# Fitting an antibody to a charged loop on an acyltransferase

A charged protein surface is comfortable in water, so an antibody that covers it must replace the hydrogen bonds it displaces. The site here, on 1-acyl-sn-glycerol-3-phosphate acyltransferase from an Actinomycetota bacterium, mixed glutamates, an arginine and hydrophobic side chains along a loop and neighboring helices. Every structure and binding outcome below was computed, not measured.

Target sequence: MADKPKPGIGRVALQSGAVVVPVAIYGSQKVRNWKKLQAPKVRVSFGEPLRYEIVADPTREQQQAVADEIFAEIKALYAELEASAKS

Starting antibody Fv: VH: QVHLVQSGAEVKEPGSSVTVSCKASGGILGIFRISWVRQAPGQGLEWMGGILQIFGTATSAQRFQGRVTFTADESTTTVYMDLSSLRSDDTAVYYCAREVRIRGDPTKPSFSRVFDSWGQGTLVTVSS VL: EIVMTQSPATLSLSSGERATLSCRASRSVNNYLAWYQQKPGQAPRLLIYDASHRATGFSARFAGSGSGTEFTLTISSLQSEDSAIYYCQQDESRTTYTFGQGTKVEIK

Numbering runs sequentially along each chain. Antibody residues are marked HC (heavy chain) or LC (light chain), and unmarked residues belong to the target. Initially, CDR-H3 lay along the loop from Glu48 to Glu53, while CDR-H1 and CDR-H2 covered nearby hydrophobic residues. Each candidate was made from, and compared with, the best design so far, called the reference.

## HC D116G and LC Y49R

Applied to the reference, HC D116G with LC Y49R was predicted to disfavor binding. HC Asp116, in CDR-H3, had formed a salt bridge with Arg51, and the framework residue LC Tyr49 had grazed Glu53. The candidate could not be docked with confidence, and neither swap could be blamed alone.

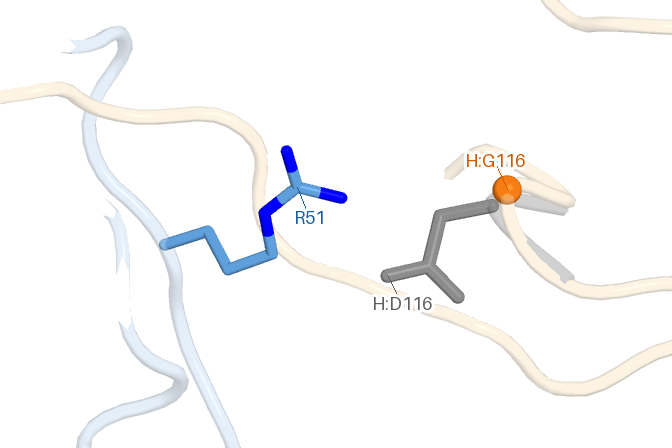
HC D116G near Arg51, overlaid on the earlier pose, with the old side chain gray, the new one orange and target residues blue. Throughout, dashed lines are the polar contacts of just the one model drawn; some don't hold up in repeat predictions, and the text doesn't count them.

## HC D116E

HC D116E probably impaired binding. Glutamate kept the charge that had paired with Arg51, yet no reliable pose emerged. Its extra methylene may have fitted poorly at the base of CDR-H3.

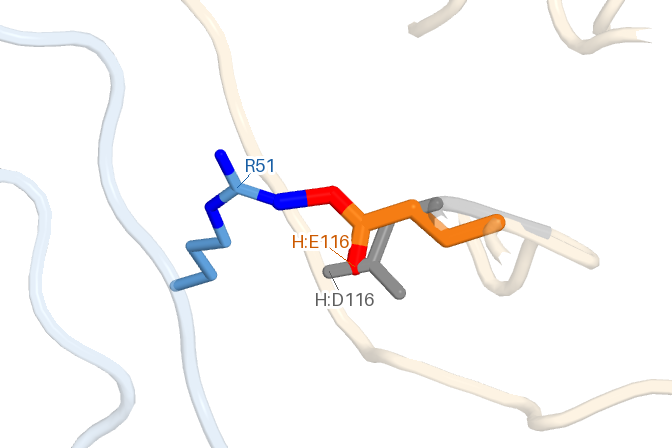
HC D116E beside Arg51.

## HC R101K

The predicted affinity of HC R101K sank below that of the reference. HC Arg101, in CDR-H3, had formed salt bridges with Glu48 and Glu73, packed against Glu48 and Leu50, and hydrogen-bonded to the loop's backbone. With lysine the pose became uncertain, suggesting that a single ammonium group could not replace the broad guanidinium.

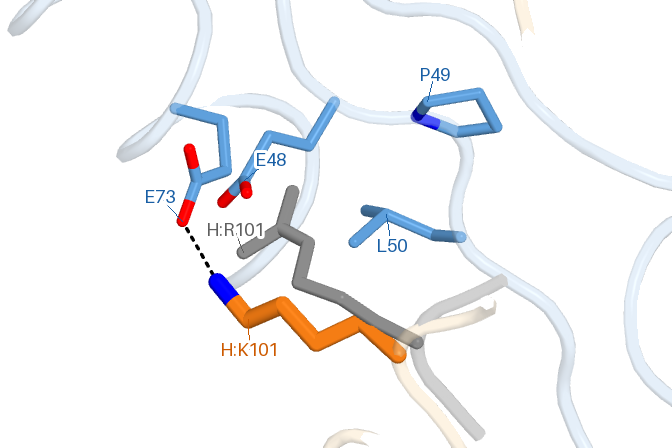
HC R101K with Glu48, Pro49, Leu50 and Glu73.

## HC I34V and HC F55R

With HC I34V and HC F55R, the candidate was expected to outperform the reference. HC position 34, in CDR-H1, made no steady contact before or after, and HC position 55, in CDR-H2, only brushed Phe46 with either side chain. These contacts did not explain the gain. Both swaps were carried forward.

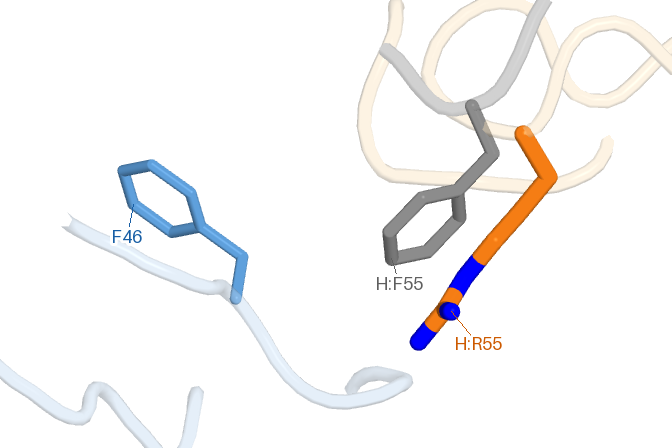
HC F55R beside Phe46.

## HC R101W

HC R101W was assessed as a probably worse binder. Tryptophan kept the backbone pairing with Pro49 and Arg51 and hydrogen-bonded to Glu48, but lost both salt bridges and the Leu50 packing. At Glu48, HC Arg33 replaced HC Arg113 as a charged partner. Together with the lysine result, this suggested a need for both arginine's charge and its shape.

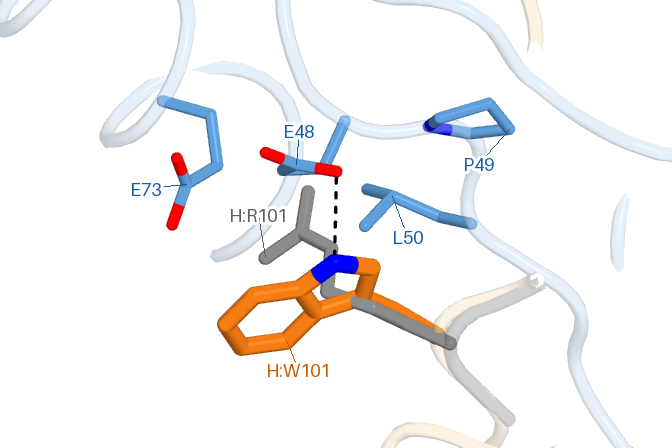
HC R101W with Glu48, Pro49, Leu50 and Glu73.

## HC G104Y and HC D116N

HC G104Y with HC D116N disfavored binding in the model. HC Tyr104, in CDR-H3, packed against Glu53, which glycine had scarcely reached, but neutral HC Asn116 lost the Arg51 salt bridge. New contacts elsewhere, including a salt bridge from HC Arg55 to Glu80, did not rescue the pair.

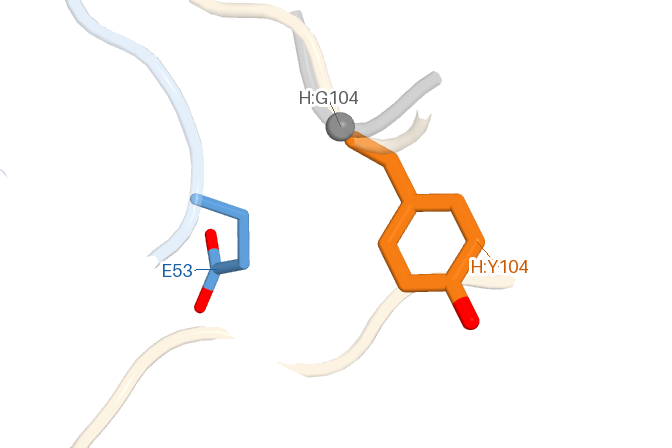
HC G104Y beside Glu53.

## HC R101N and HC R103N

HC R101N with HC R103N probably weakened binding. HC Arg103 had paired its backbone with Arg51 and Glu53 and its charge with Glu69. The swaps removed two positive charges facing an acidic patch, a plausible reason why no dependable pose was found.

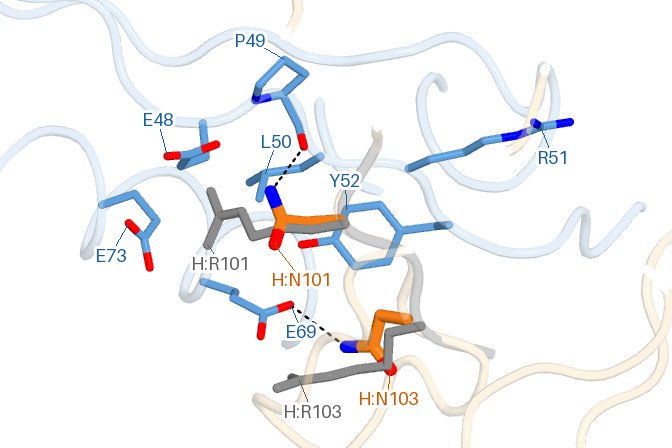
HC R101N and HC R103N with Glu48 through Tyr52, Glu69 and Glu73.

## HC R98K and HC I102N

With HC R98K and HC I102N, predicted affinity fell below the reference. Within CDR-H3, HC Arg98 had only skimmed Val19, whereas HC Ile102 had packed against Arg51. The new pose was unresolved. Lost hydrophobic packing or an altered loop shape could have been responsible.

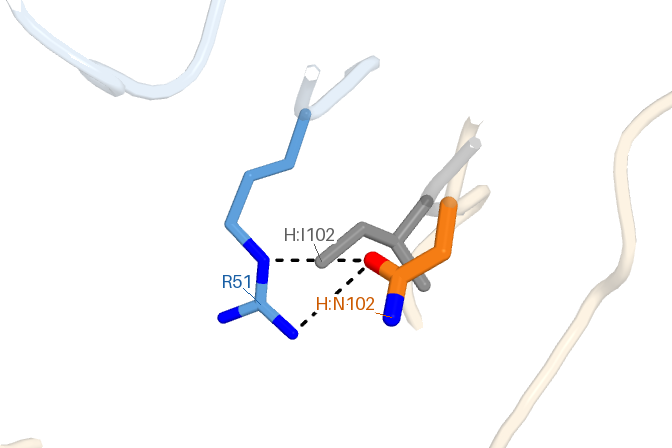
HC I102N beside Arg51.

## HC I31L

HC I31L was expected to match the reference as a binder. In CDR-H1, isoleucine had packed against Val21 and Phe46, while leucine kept only Phe46. This hydrophobic patch seemed to tolerate either isomer, and the reference stayed unchanged.

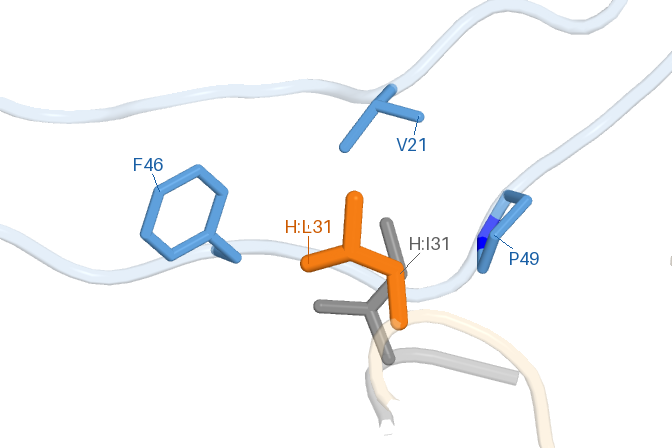
HC I31L with Val21, Phe46 and Pro49.

## HC V100Q and HC G104A

HC V100Q with HC G104A gave a probably better binder. HC Val100, in CDR-H3, had lain at the edge of contact, whereas glutamine hydrogen-bonded to the Pro49 backbone and packed against Arg51. HC Ala104, like glycine, hardly reached Glu53.

HC Arg55 gained a salt bridge with Glu80, while HC Arg101 lost its backbone pairing with Pro49 and HC Asp116 lost its bridge to Arg51, which was therefore apparently dispensable. Both swaps were kept, though their contributions could not be separated.

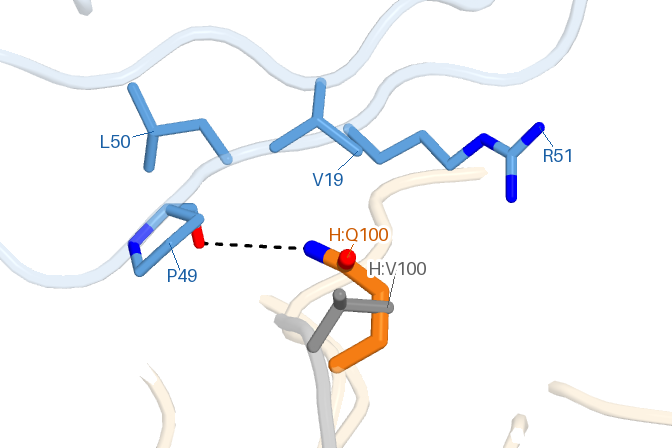
HC V100Q with Val19, Pro49, Leu50 and Arg51.

## HC F32Y

Applied to the new reference, HC F32Y was computed to favor binding. Both rings packed against Pro49 from CDR-H1, and HC Arg101 lost a hydrogen bond to that proline's backbone. The contacts left the improvement unexplained, since the added hydroxyl showed no target partner. The swap was retained.

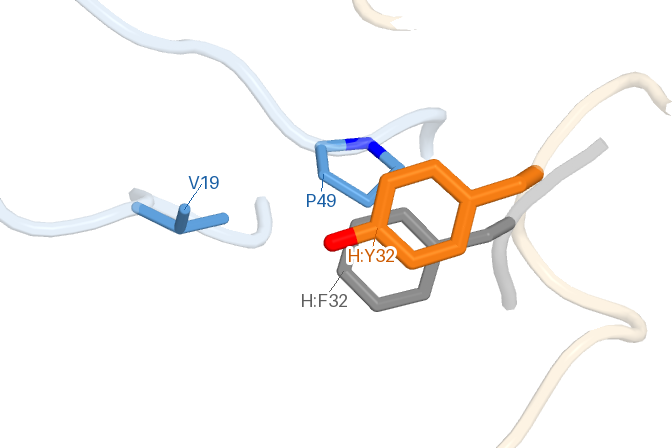
HC F32Y with Val19 and Pro49.

## HC R55D and HC R103N

HC R55D with HC R103N probably made no difference to binding. HC Asp55 lost the Glu80 salt bridge. HC Asn103 preserved the backbone pairing and Tyr52 packing, and met Glu69 with a hydrogen bond in place of a salt bridge. Neither positive charge appeared essential, although the swaps might have offset each other. Neither was adopted.

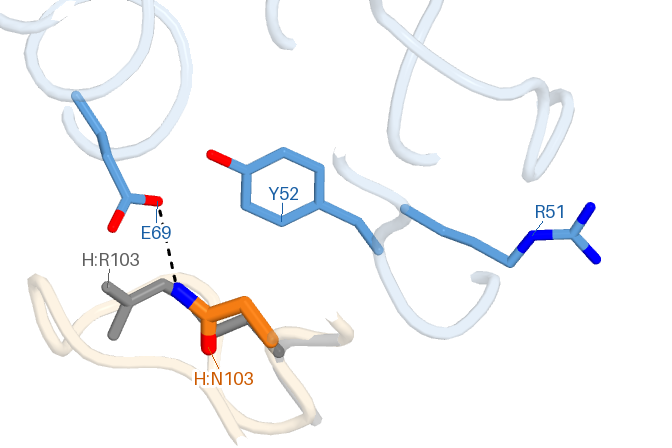
HC R103N with Arg51, Tyr52 and Glu69.

## HC R103K

The predicted affinity of HC R103K rose above that of the reference. Lysine kept the backbone pairing, Tyr52 packing and Glu69 salt bridge, while LC Tyr49 gained packing against Glu53. The slimmer side chain may have let the loop settle more closely. This candidate became the reference.

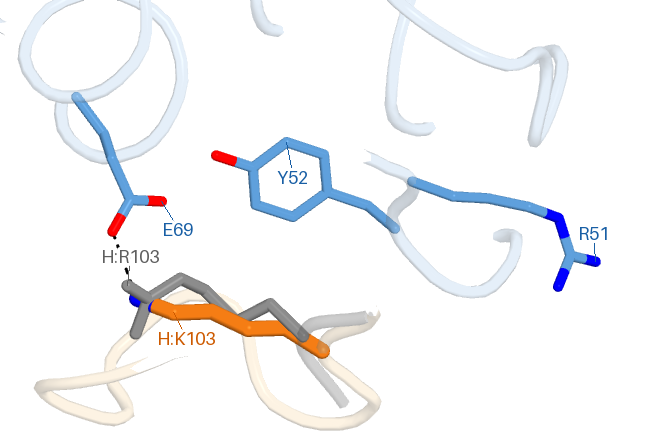
HC R103K with Arg51, Tyr52 and Glu69.

## HC Y32R

Against HC Y32R, the reference was expected to remain the better binder. Arginine still packed against Pro49, but HC Gln100 lost its hydrogen bond to that residue's backbone. An aromatic face probably suited the proline ring better than a flexible, charged chain did.

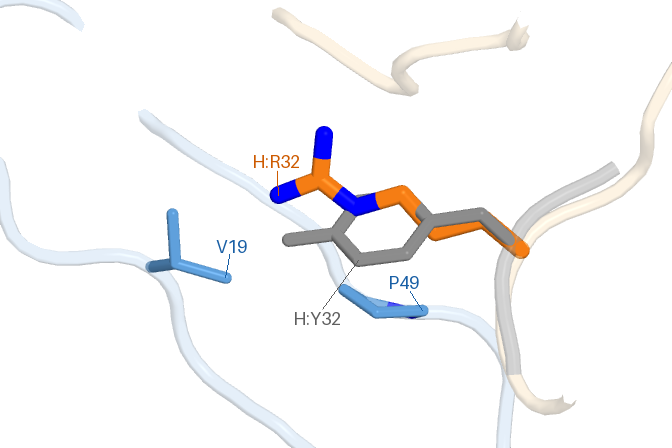
HC Y32R with Val19 and Pro49.

## HC Q100V and LC H53R

HC Q100V with LC H53R yielded a probably worse binder. HC Val100 packed against Arg51 but gave up the hydrogen bond to Pro49. In CDR-L2, LC Arg53 formed a salt bridge with Glu53, where histidine had made no steady contact, and LC Tyr49 lost its packing there. The result was consistent with a useful role for glutamine but did not isolate it.

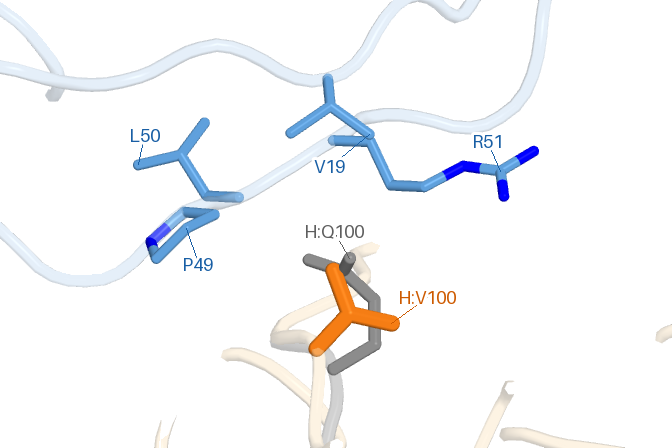
HC Q100V with Val19, Pro49, Leu50 and Arg51.

## HC R33H and HC F111Y

HC R33H with HC F111Y was modelled as disfavoring binding. HC position 33, in CDR-H1, only grazed Glu48 either way. HC Phe111, in CDR-H3, had packed against Leu50, Tyr52 and Glu69, but tyrosine held no steady contact, perhaps because its hydroxyl was hard to bury. HC Ile31 also lost its packing against Pro49.

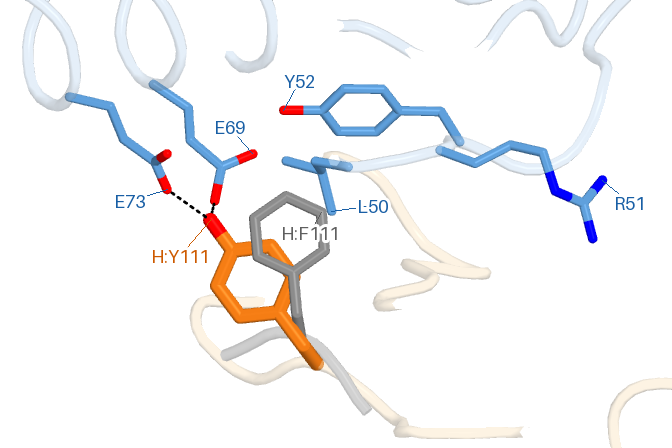
HC F111Y with Leu50, Arg51, Tyr52, Glu69 and Glu73.

## HC I31L and HC F111Y

HC I31L with HC F111Y probably left binding unchanged. HC Tyr111 again lost the packing, merely brushing Leu50, while HC Leu31 added Val21 and Phe46 to the Pro49 contact that isoleucine had made. The wider hydrophobic contact may have compensated. The reference stood.

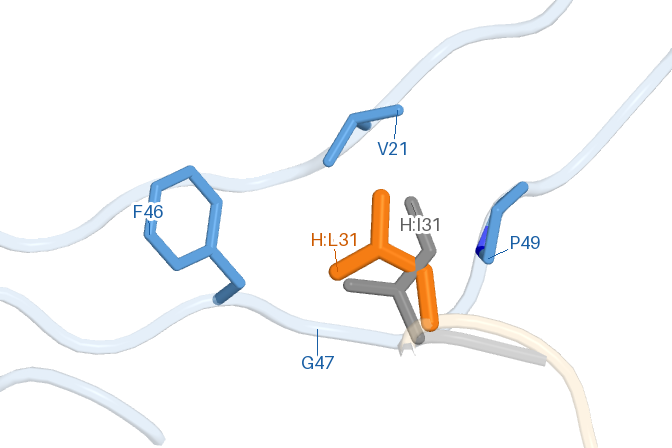
HC I31L with Val21, Phe46, Gly47 and Pro49.

## The resulting design

The best design carried HC F32Y, I34V, F55R, V100Q, R103K and G104A, with the light chain unchanged. It was predicted to bind far better than the starting antibody, although its modelled interface was only moderately certain.

Final sequence: VH: QVHLVQSGAEVKEPGSSVTVSCKASGGILGIYRVSWVRQAPGQGLEWMGGILQIRGTATSAQRFQGRVTFTADESTTTVYMDLSSLRSDDTAVYYCAREQRIKADPTKPSFSRVFDSWGQGTLVTVSS VL: EIVMTQSPATLSLSSGERATLSCRASRSVNNYLAWYQQKPGQAPRLLIYDASHRATGFSARFAGSGSGTEFTLTISSLQSEDSAIYYCQQDESRTTYTFGQGTKVEIK

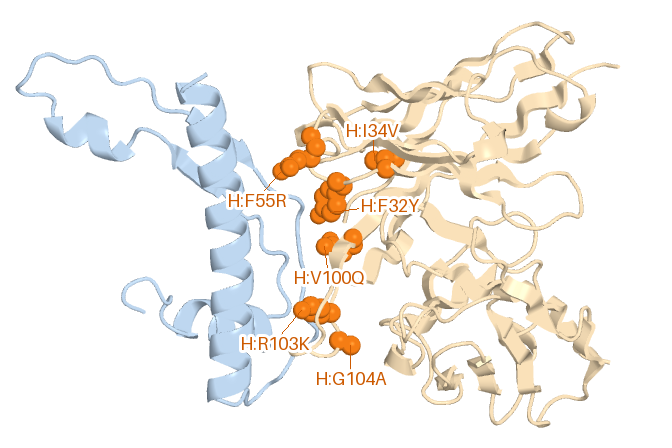
The final complex, with the target pale blue, the antibody pale orange and the changed side chains as orange spheres.

## What the predictions favored

The predictions favored a CDR-H3 that paired its backbone with Arg51 and Glu53, with arginine at HC 101 reaching Glu73 and lysine at HC 103 meeting Glu69. Around Pro49, they favored tyrosine at HC 32 and either isoleucine or leucine at HC 31. Glutamine at HC 100, which bonded to the Pro49 backbone, was supported only by paired swaps. HC Ile102 and HC Phe111 supplied hydrophobic packing, and HC Arg113 paired with Glu48.

The swaps to avoid were replacements of HC Arg101, arginine at HC 32 and, less certainly, changes to HC Asp116 or HC Phe111. Adding positive charge was no general remedy for this acidic site: predicted binding seemed to depend more on how each side chain fitted its position.